The target is the ribonuclease P protein component from Nitrosomonas.

Target sequence: MFFIFRFAEIQSLPKNCRLHKASEFSAIINSKCQISGDLLQIYTKPNGLGYARLGLIVSKKFERHATRRNRIKRILRETFRRKRGRDKIKEMDWLIRLRRPMIKSESKGLVTEMQLIMLELSDVTINN

Starting nanobody, numbered sequentially along its chain: QVQLVESGGGLVQAGGSLRLSCAASRSLSSGYSMGWYRQAPGKQRELVADILNERDIYYADSVKGRFTIARDNAKNTAYLQMNSLKPEDTAVYYCNAYDIINDDLDLWGQGTQVTVSS

Predicted structure:
Amino acid sequence: MFFIFRFAEIQSLPKNCRLHKASEFSAIINSKCQISGDLLQIYTKPNGLGYARLGLIVSKKFERHATRRNRIKRILRETFRRKRGRDKIKEMDWLIRLRRPMIKSESKGLVTEMQLIMLELSDVTINN
Amino acid sequence: QVQLVESGGGLVQAGGSLRLSCAASRSLSSGYSMGWYRQAPGKQRELVADILNERDIYYADSVKGRFTIARDNAKNTAYLQMNSLKPEDTAVYYCNAYDIINDDLDLWGQGTQVTVSS
Repeated sequence: MFFIFRFAEIQSLPKNCRLHKASEFSAIINSKCQISGDLLQIYTKPNGLGYARLGLIVSKKFERHATRRNRIKRILRETFRRKRGRDKIKEMDWLIRLRRPMIKSESKGLVTEMQLIMLELSDVTINN
Repeated sequence: QVQLVESGGGLVQAGGSLRLSCAASRSLSSGYSMGWYRQAPGKQRELVADILNERDIYYADSVKGRFTIARDNAKNTAYLQMNSLKPEDTAVYYCNAYDIINDDLDLWGQGTQVTVSS
């Protein structure tokens, strides 16, 4: 279907827009540009690529069930993808980490918290 | 091969203070978080505090404002300063180190008893 392909293409996050390597994660967790929320720690770092990239850490320590970890990652990735499609994400590396155990009823707060923190980090101007 | 050794537990009256230390037998990378969990008799182990770096610290609501976690990477040691202690803080406190980047290497100390008398 014509509309289905357009939504999938617009909403997909290409592999080159994802952090993959442990060295990339290590570099960004030491960034001066990070903010703690209730559920999430969000880090950002200049990358010089001309587009935003996303890394996600949802630890087995804070969520032992793989299905629930994957659902959290999907929520965060989908939120990022929608913001990227609207040109509202600064062209930086972004890392989003679950910072504490989370109960199921708290998952709806992930999107709101992510959006608020990312806006805060964008407004402060990522200056190291 | 890496060992975590807790110290600083003991008996204290309500309102008192204790400082826990957790020394790692060798250097841990910046990708490791260090923290404390506690387990009271008959209860599930719960996260108390966790530190990745000075900008990335978590406290459970029950200890916020009373406990402070800190990390000295030169000494491979994490500290938990526990102030304004309450009887409900009585538990075995376990040090933990976890490689958050590789989601692996879940290291635990043997635990240290903290007892807060009324």

All structures and effects on binding are a prediction model's presumably reasonable estimates, and none has been measured.

The first round makes the replacement N53L in the binder's CDR2, and predicted binding is much weaker. Asparagine hydrogen-bonds to the backbone of target I29, whereas leucine can only rest against that residue. Nearby, binder R55 loses contact with target K32 and Q41. A purely nonpolar side chain seems ill suited here, and the starting design remains the current lead.

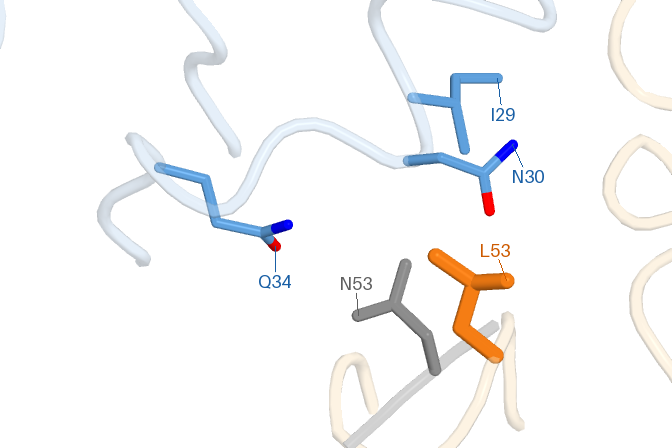
N53L beside target I29, N30 and Q34, with the old side chain gray, the new one orange and target residues blue. Only one of the repeated predictions is pictured each time, with dashes for its possible hydrogen bonds; the description keeps to bonds found in a majority of the models.

Next, S30Q in CDR1 is paired with D103Q in CDR3. Predicted affinity falls. Binder Q30 preserves the hydrogen bond to target N30, but Q103 gives up aspartate's bonds to target S59 and the K60 backbone, lying against target I57 instead. Those lost bonds are the likelier cause, although neither replacement is isolated. Both are dropped.

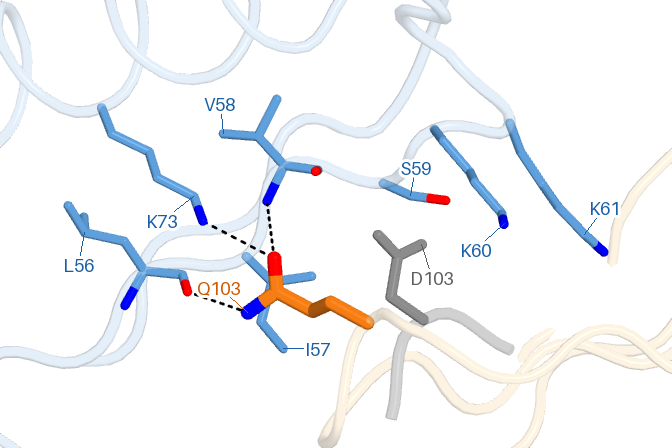
D103Q with target I57, S59, K60 and their neighbors.

Combining D56I in CDR2 with D106Y in CDR3 is predicted to impair binding severely. In the current lead, D56 hydrogen-bonds to target Y43 and forms a salt bridge with target R97, while D106 pairs with target K61. The variant cannot be placed reliably on the target, plausibly because it removes negative charges that complement this basic surface. The aspartates stay.

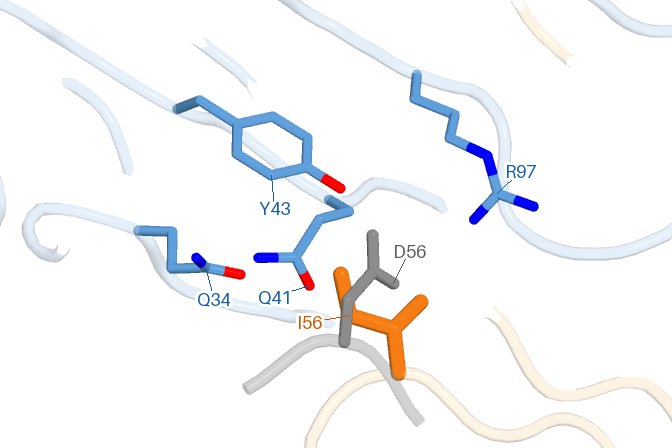
D56I among target Q34, Q41, Y43 and R97.

With N102R in CDR3, predicted affinity is essentially unchanged. Asparagine only grazes target A22, and arginine finds no lasting partner, so this position appears to contribute little. The current lead keeps N102.

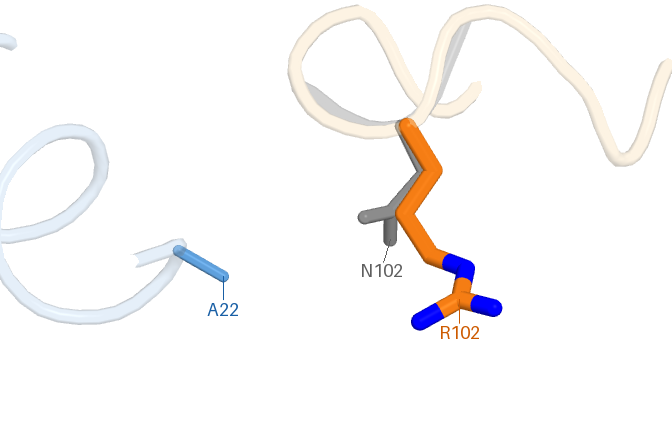
N102R near target A22.

The next round introduces N53H in CDR2 and Y98H in CDR3, and the modelled interaction gets stronger. H53 exchanges the bond to the target I29 backbone for a hydrogen bond and close contact with target Y43. H98 lies against target K61, as tyrosine did, and adds a hydrogen bond to target S59. Histidine's compact ring can both pack and hydrogen-bond, which may help at either site. The pair is carried forward.

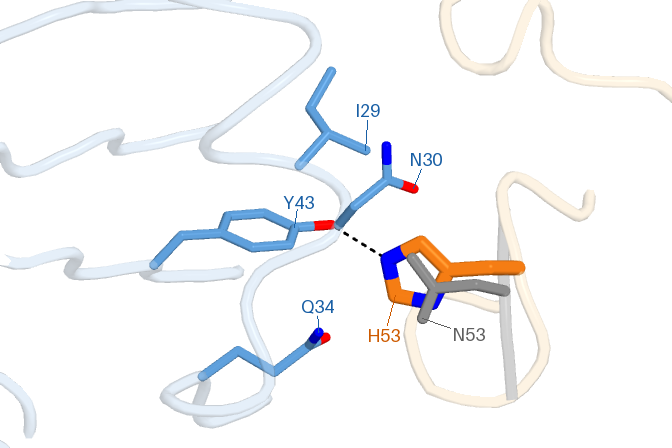
N53H with target I29, N30, Q34 and Y43.

Changing the same positions again, with H53S and H98W, makes predicted affinity fall sharply. The short serine loses target Y43 and scarcely reaches target Q34. Tryptophan leans on target K60 and K61 but lacks the bond to S59. Added ring surface apparently cannot make up for the lost polar contacts, though either replacement could be responsible. Both histidines remain.

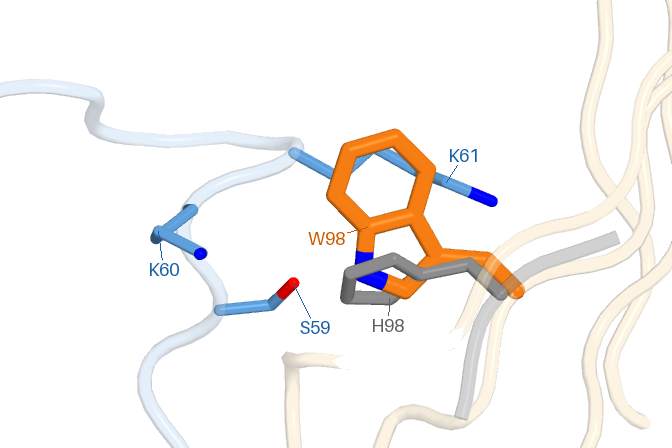
H98W beside target S59, K60 and K61.

D50Y, in CDR2, is predicted to improve binding. Aspartate formed salt bridges with target K61 and R97, while the longer tyrosine hydrogen-bonds to R97 and reaches the backbone of target R99. Elsewhere, binder D104 gains a salt bridge with target K60, and binder H53 shifts from target Y43 to the I29 backbone. Well-placed hydrogen bonds can seemingly outweigh charge pairing, even on a basic surface. Y50 joins the current lead.

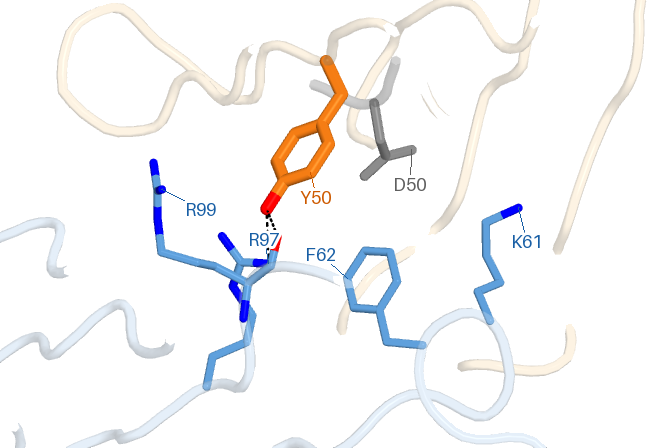
D50Y among target K61, F62, R97 and R99.

A variant carrying S30G in CDR1 and D103V in CDR3 is predicted to bind worse. Binder position 30 only brushes target I29 and N30, before and after. Valine, however, has no polar side-chain atoms to maintain aspartate's bonds to target S59 and the K60 backbone. As with the earlier glutamine, suspicion falls on position 103, and the variant is set aside.

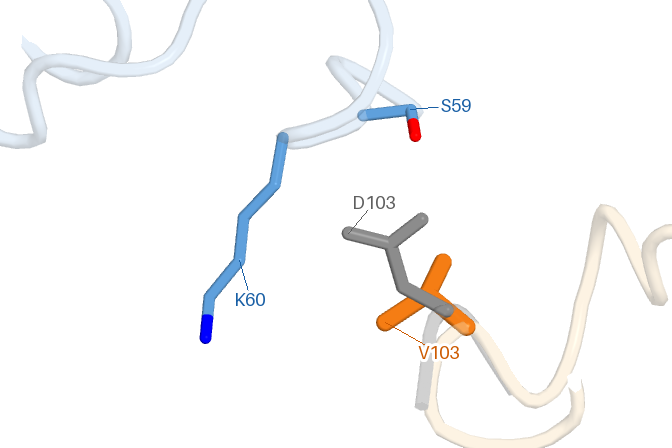
D103V next to target S59 and K60.

Returning to CDR2, Y50V makes the modelled interaction far weaker. Valine touches target K61 but offers no hydrogen bond to target R97 or the R99 backbone, and the binder's framework residue Y37 loses its contact with K61. This single replacement suggests that position 50 needs reach, a polar tip or both. Tyrosine is retained.

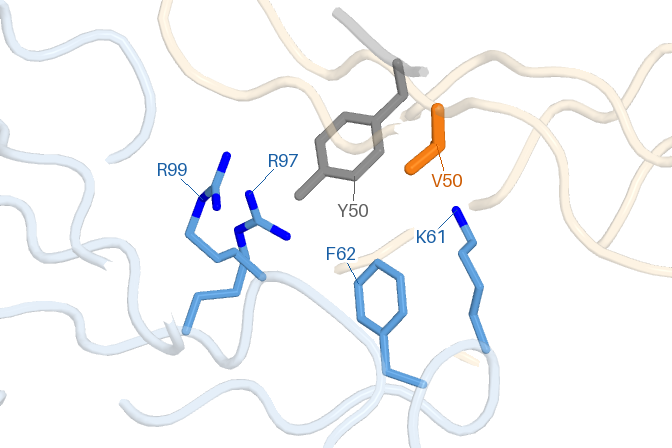
Y50V with target K61, F62, R97 and R99.

When G31P in CDR1 accompanies Y50F in CDR2, predicted binding is weaker. Proline adds contact with target S26 and I29 on a helix. Phenylalanine keeps the aromatic ring, which rests on target R99, but lacks the hydroxyl and loses tyrosine's hydrogen bonds. This fits a role for the hydroxyl, although proline's constraint on the loop could also matter. Neither is adopted.

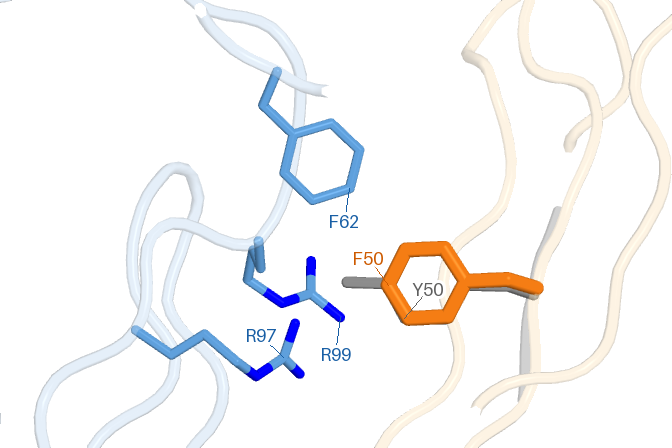
Y50F beside target F62, R97 and R99.

Y58H in CDR2 and D104T in CDR3 together lower predicted affinity. Binder Y58 lay along target R99 and R100; histidine stays against R100 but trades the packing on R99 for a hydrogen bond. Uncharged threonine forfeits the salt bridge to target K60, and the binder's framework L47 parts from target F62. The new bond probably does not repay these losses, and the current lead stands.

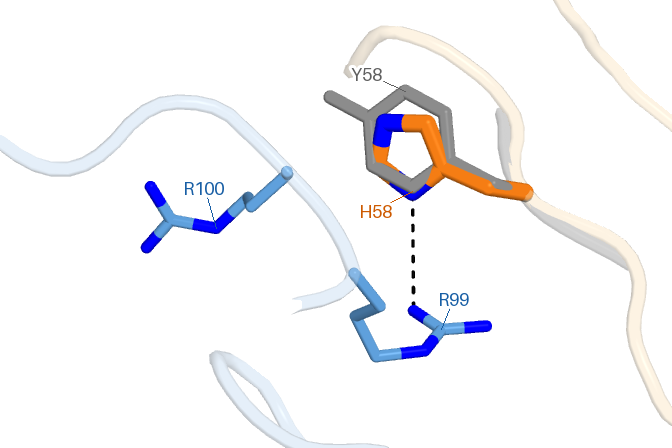
Y58H alongside target R99 and R100.

The following round combines H53N in CDR2 with I100W in CDR3, and predicted affinity rises. Isoleucine touched target I29 and R97, whereas the broad tryptophan ring spans target S59, K61, F62 and R97. Binder Y50 also settles against target F62 and R97. Meanwhile, N53 lacks histidine's bonds to target I29 and Q34, and binder D103 loses its bonds to target S59 and K60. The contacts point to tryptophan as the source of the gain, but it is not tested alone. Both replacements enter the current lead.

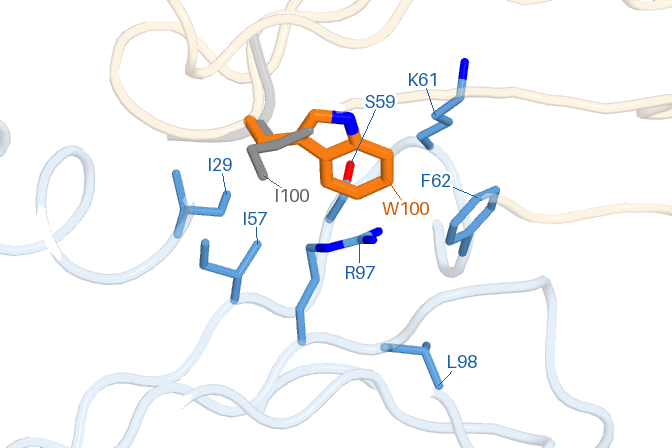
I100W amid target I29, S59, K61, F62 and R97.

At the same CDR3 position, W100E is predicted to impair binding. Glutamate forms salt bridges with target K61 and R97, and binder D103 recovers its hydrogen bonds, but the ring's broad contact disappears and binder Y37 lets go of K61. Lysine and arginine have long hydrocarbon stems, and covering these along with target F62 appears more valuable here than pairing their charges. W100 stays.

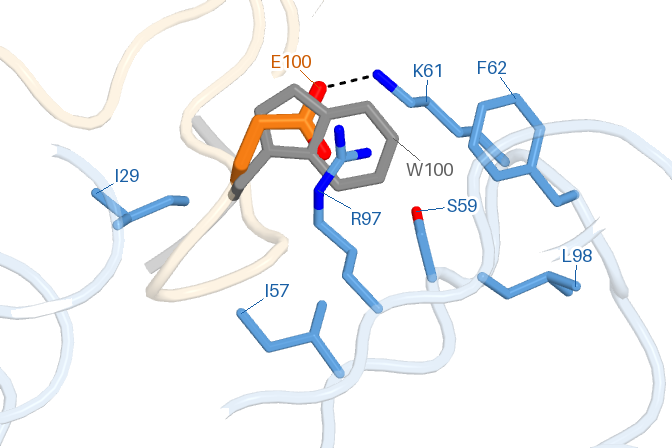
W100E amid target S59, K61, F62 and R97.

Predicted binding is much weaker with L52T and D56N, both in CDR2. Threonine loses leucine's nonpolar contact with target I29. Asparagine hydrogen-bonds to target S36, Q41 and R97, but lacks aspartate's salt bridge to R97 and its bond to target Y43. Neutral bonds may substitute poorly for that charge, consistent with the D56I variant, although each came with a second replacement. The current lead is unchanged.

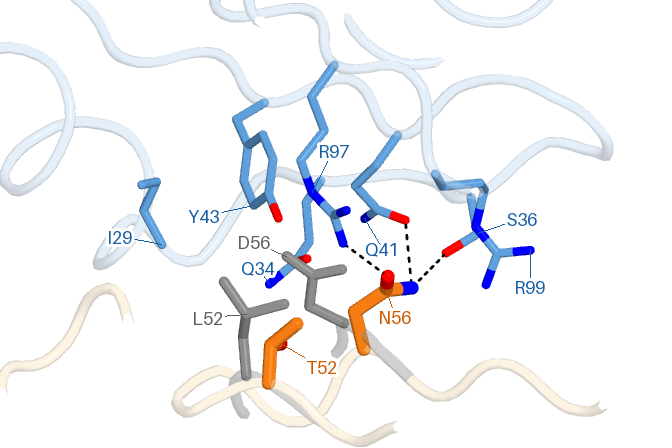
D56N and L52T with target I29, S36, Q41, Y43 and R97.

I101V in CDR3 leaves the modelled interaction about as strong as before. Isoleucine lies along the target helix at A22, F25, S26 and I29. Valine, one carbon smaller, keeps only A22 and F25, which seems to be enough. With no clear gain, I101 is kept.

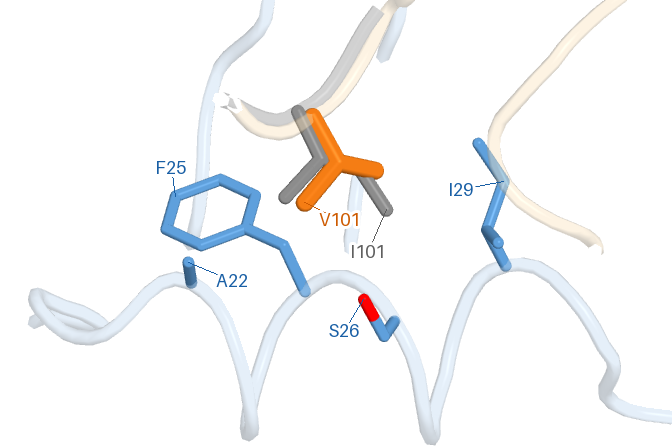
I101V against target A22, F25, S26 and I29.

Also in CDR3, N96Y is combined with I101A, and the variant is predicted to bind far worse. Binder N96 had hydrogen-bonded to target K61, and I101 had covered the helix. Tyrosine may crowd the lysine, and alanine may be too small for the helical patch, but no dependable bound arrangement emerges to confirm either idea. Both are discarded.

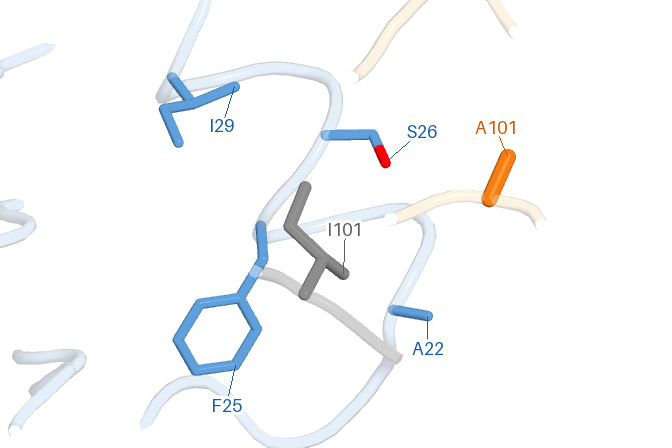
I101A with target A22, F25, S26 and I29, the variant laid onto the earlier design's pose.

The best design overall carries D50Y, Y98H and I100W, with position 53 back at asparagine. Its predicted binding is far stronger than that of the starting design, and its interface is modelled with confidence.

Final sequence: QVQLVESGGGLVQAGGSLRLSCAASRSLSSGYSMGWYRQAPGKQRELVAYILNERDIYYADSVKGRFTIARDNAKNTAYLQMNSLKPEDTAVYYCNAHDWINDDLDLWGQGTQVTVSS

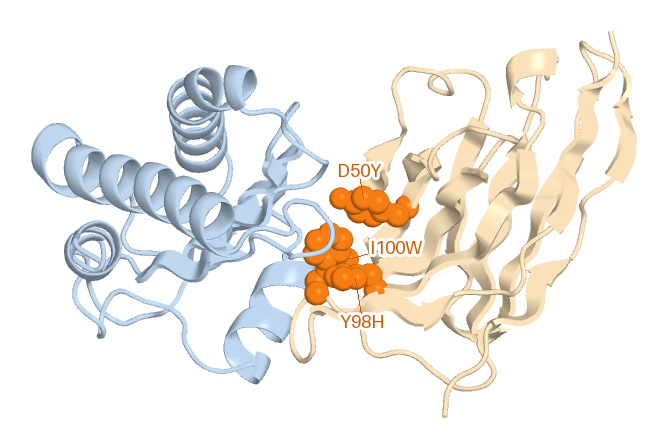
The whole final complex, with the target pale blue, the binder pale orange and side chains that differ from the start as orange spheres.

For this target, the predictions favor a binder that gathers aromatic side chains around target S59, K61, F62 and R97. That means a tyrosine at 50 that bonds to target R97 and the R99 backbone, a broad tryptophan at 100, and a compact, hydrogen-bonding histidine at 98. Around this center they favor acidic residues: binder D56 facing target Y43 and R97, binder D106 facing target K61, and an aspartate at 103 or 104 facing target S59 and K60. Binder N96 adds a bond to target K61, and binder Y58 covers target R99 and R100. The target helix is best met by aliphatic side chains, with leucine at binder position 52 and isoleucine or valine at 101.

The clearest things to avoid, each predicted from a single replacement, are valine at 50, leucine at 53 and glutamate at 100. Paired replacements also argue, less directly, against neutralizing the aspartates around the center, enlarging 96 or 98, and shrinking 101 to alanine.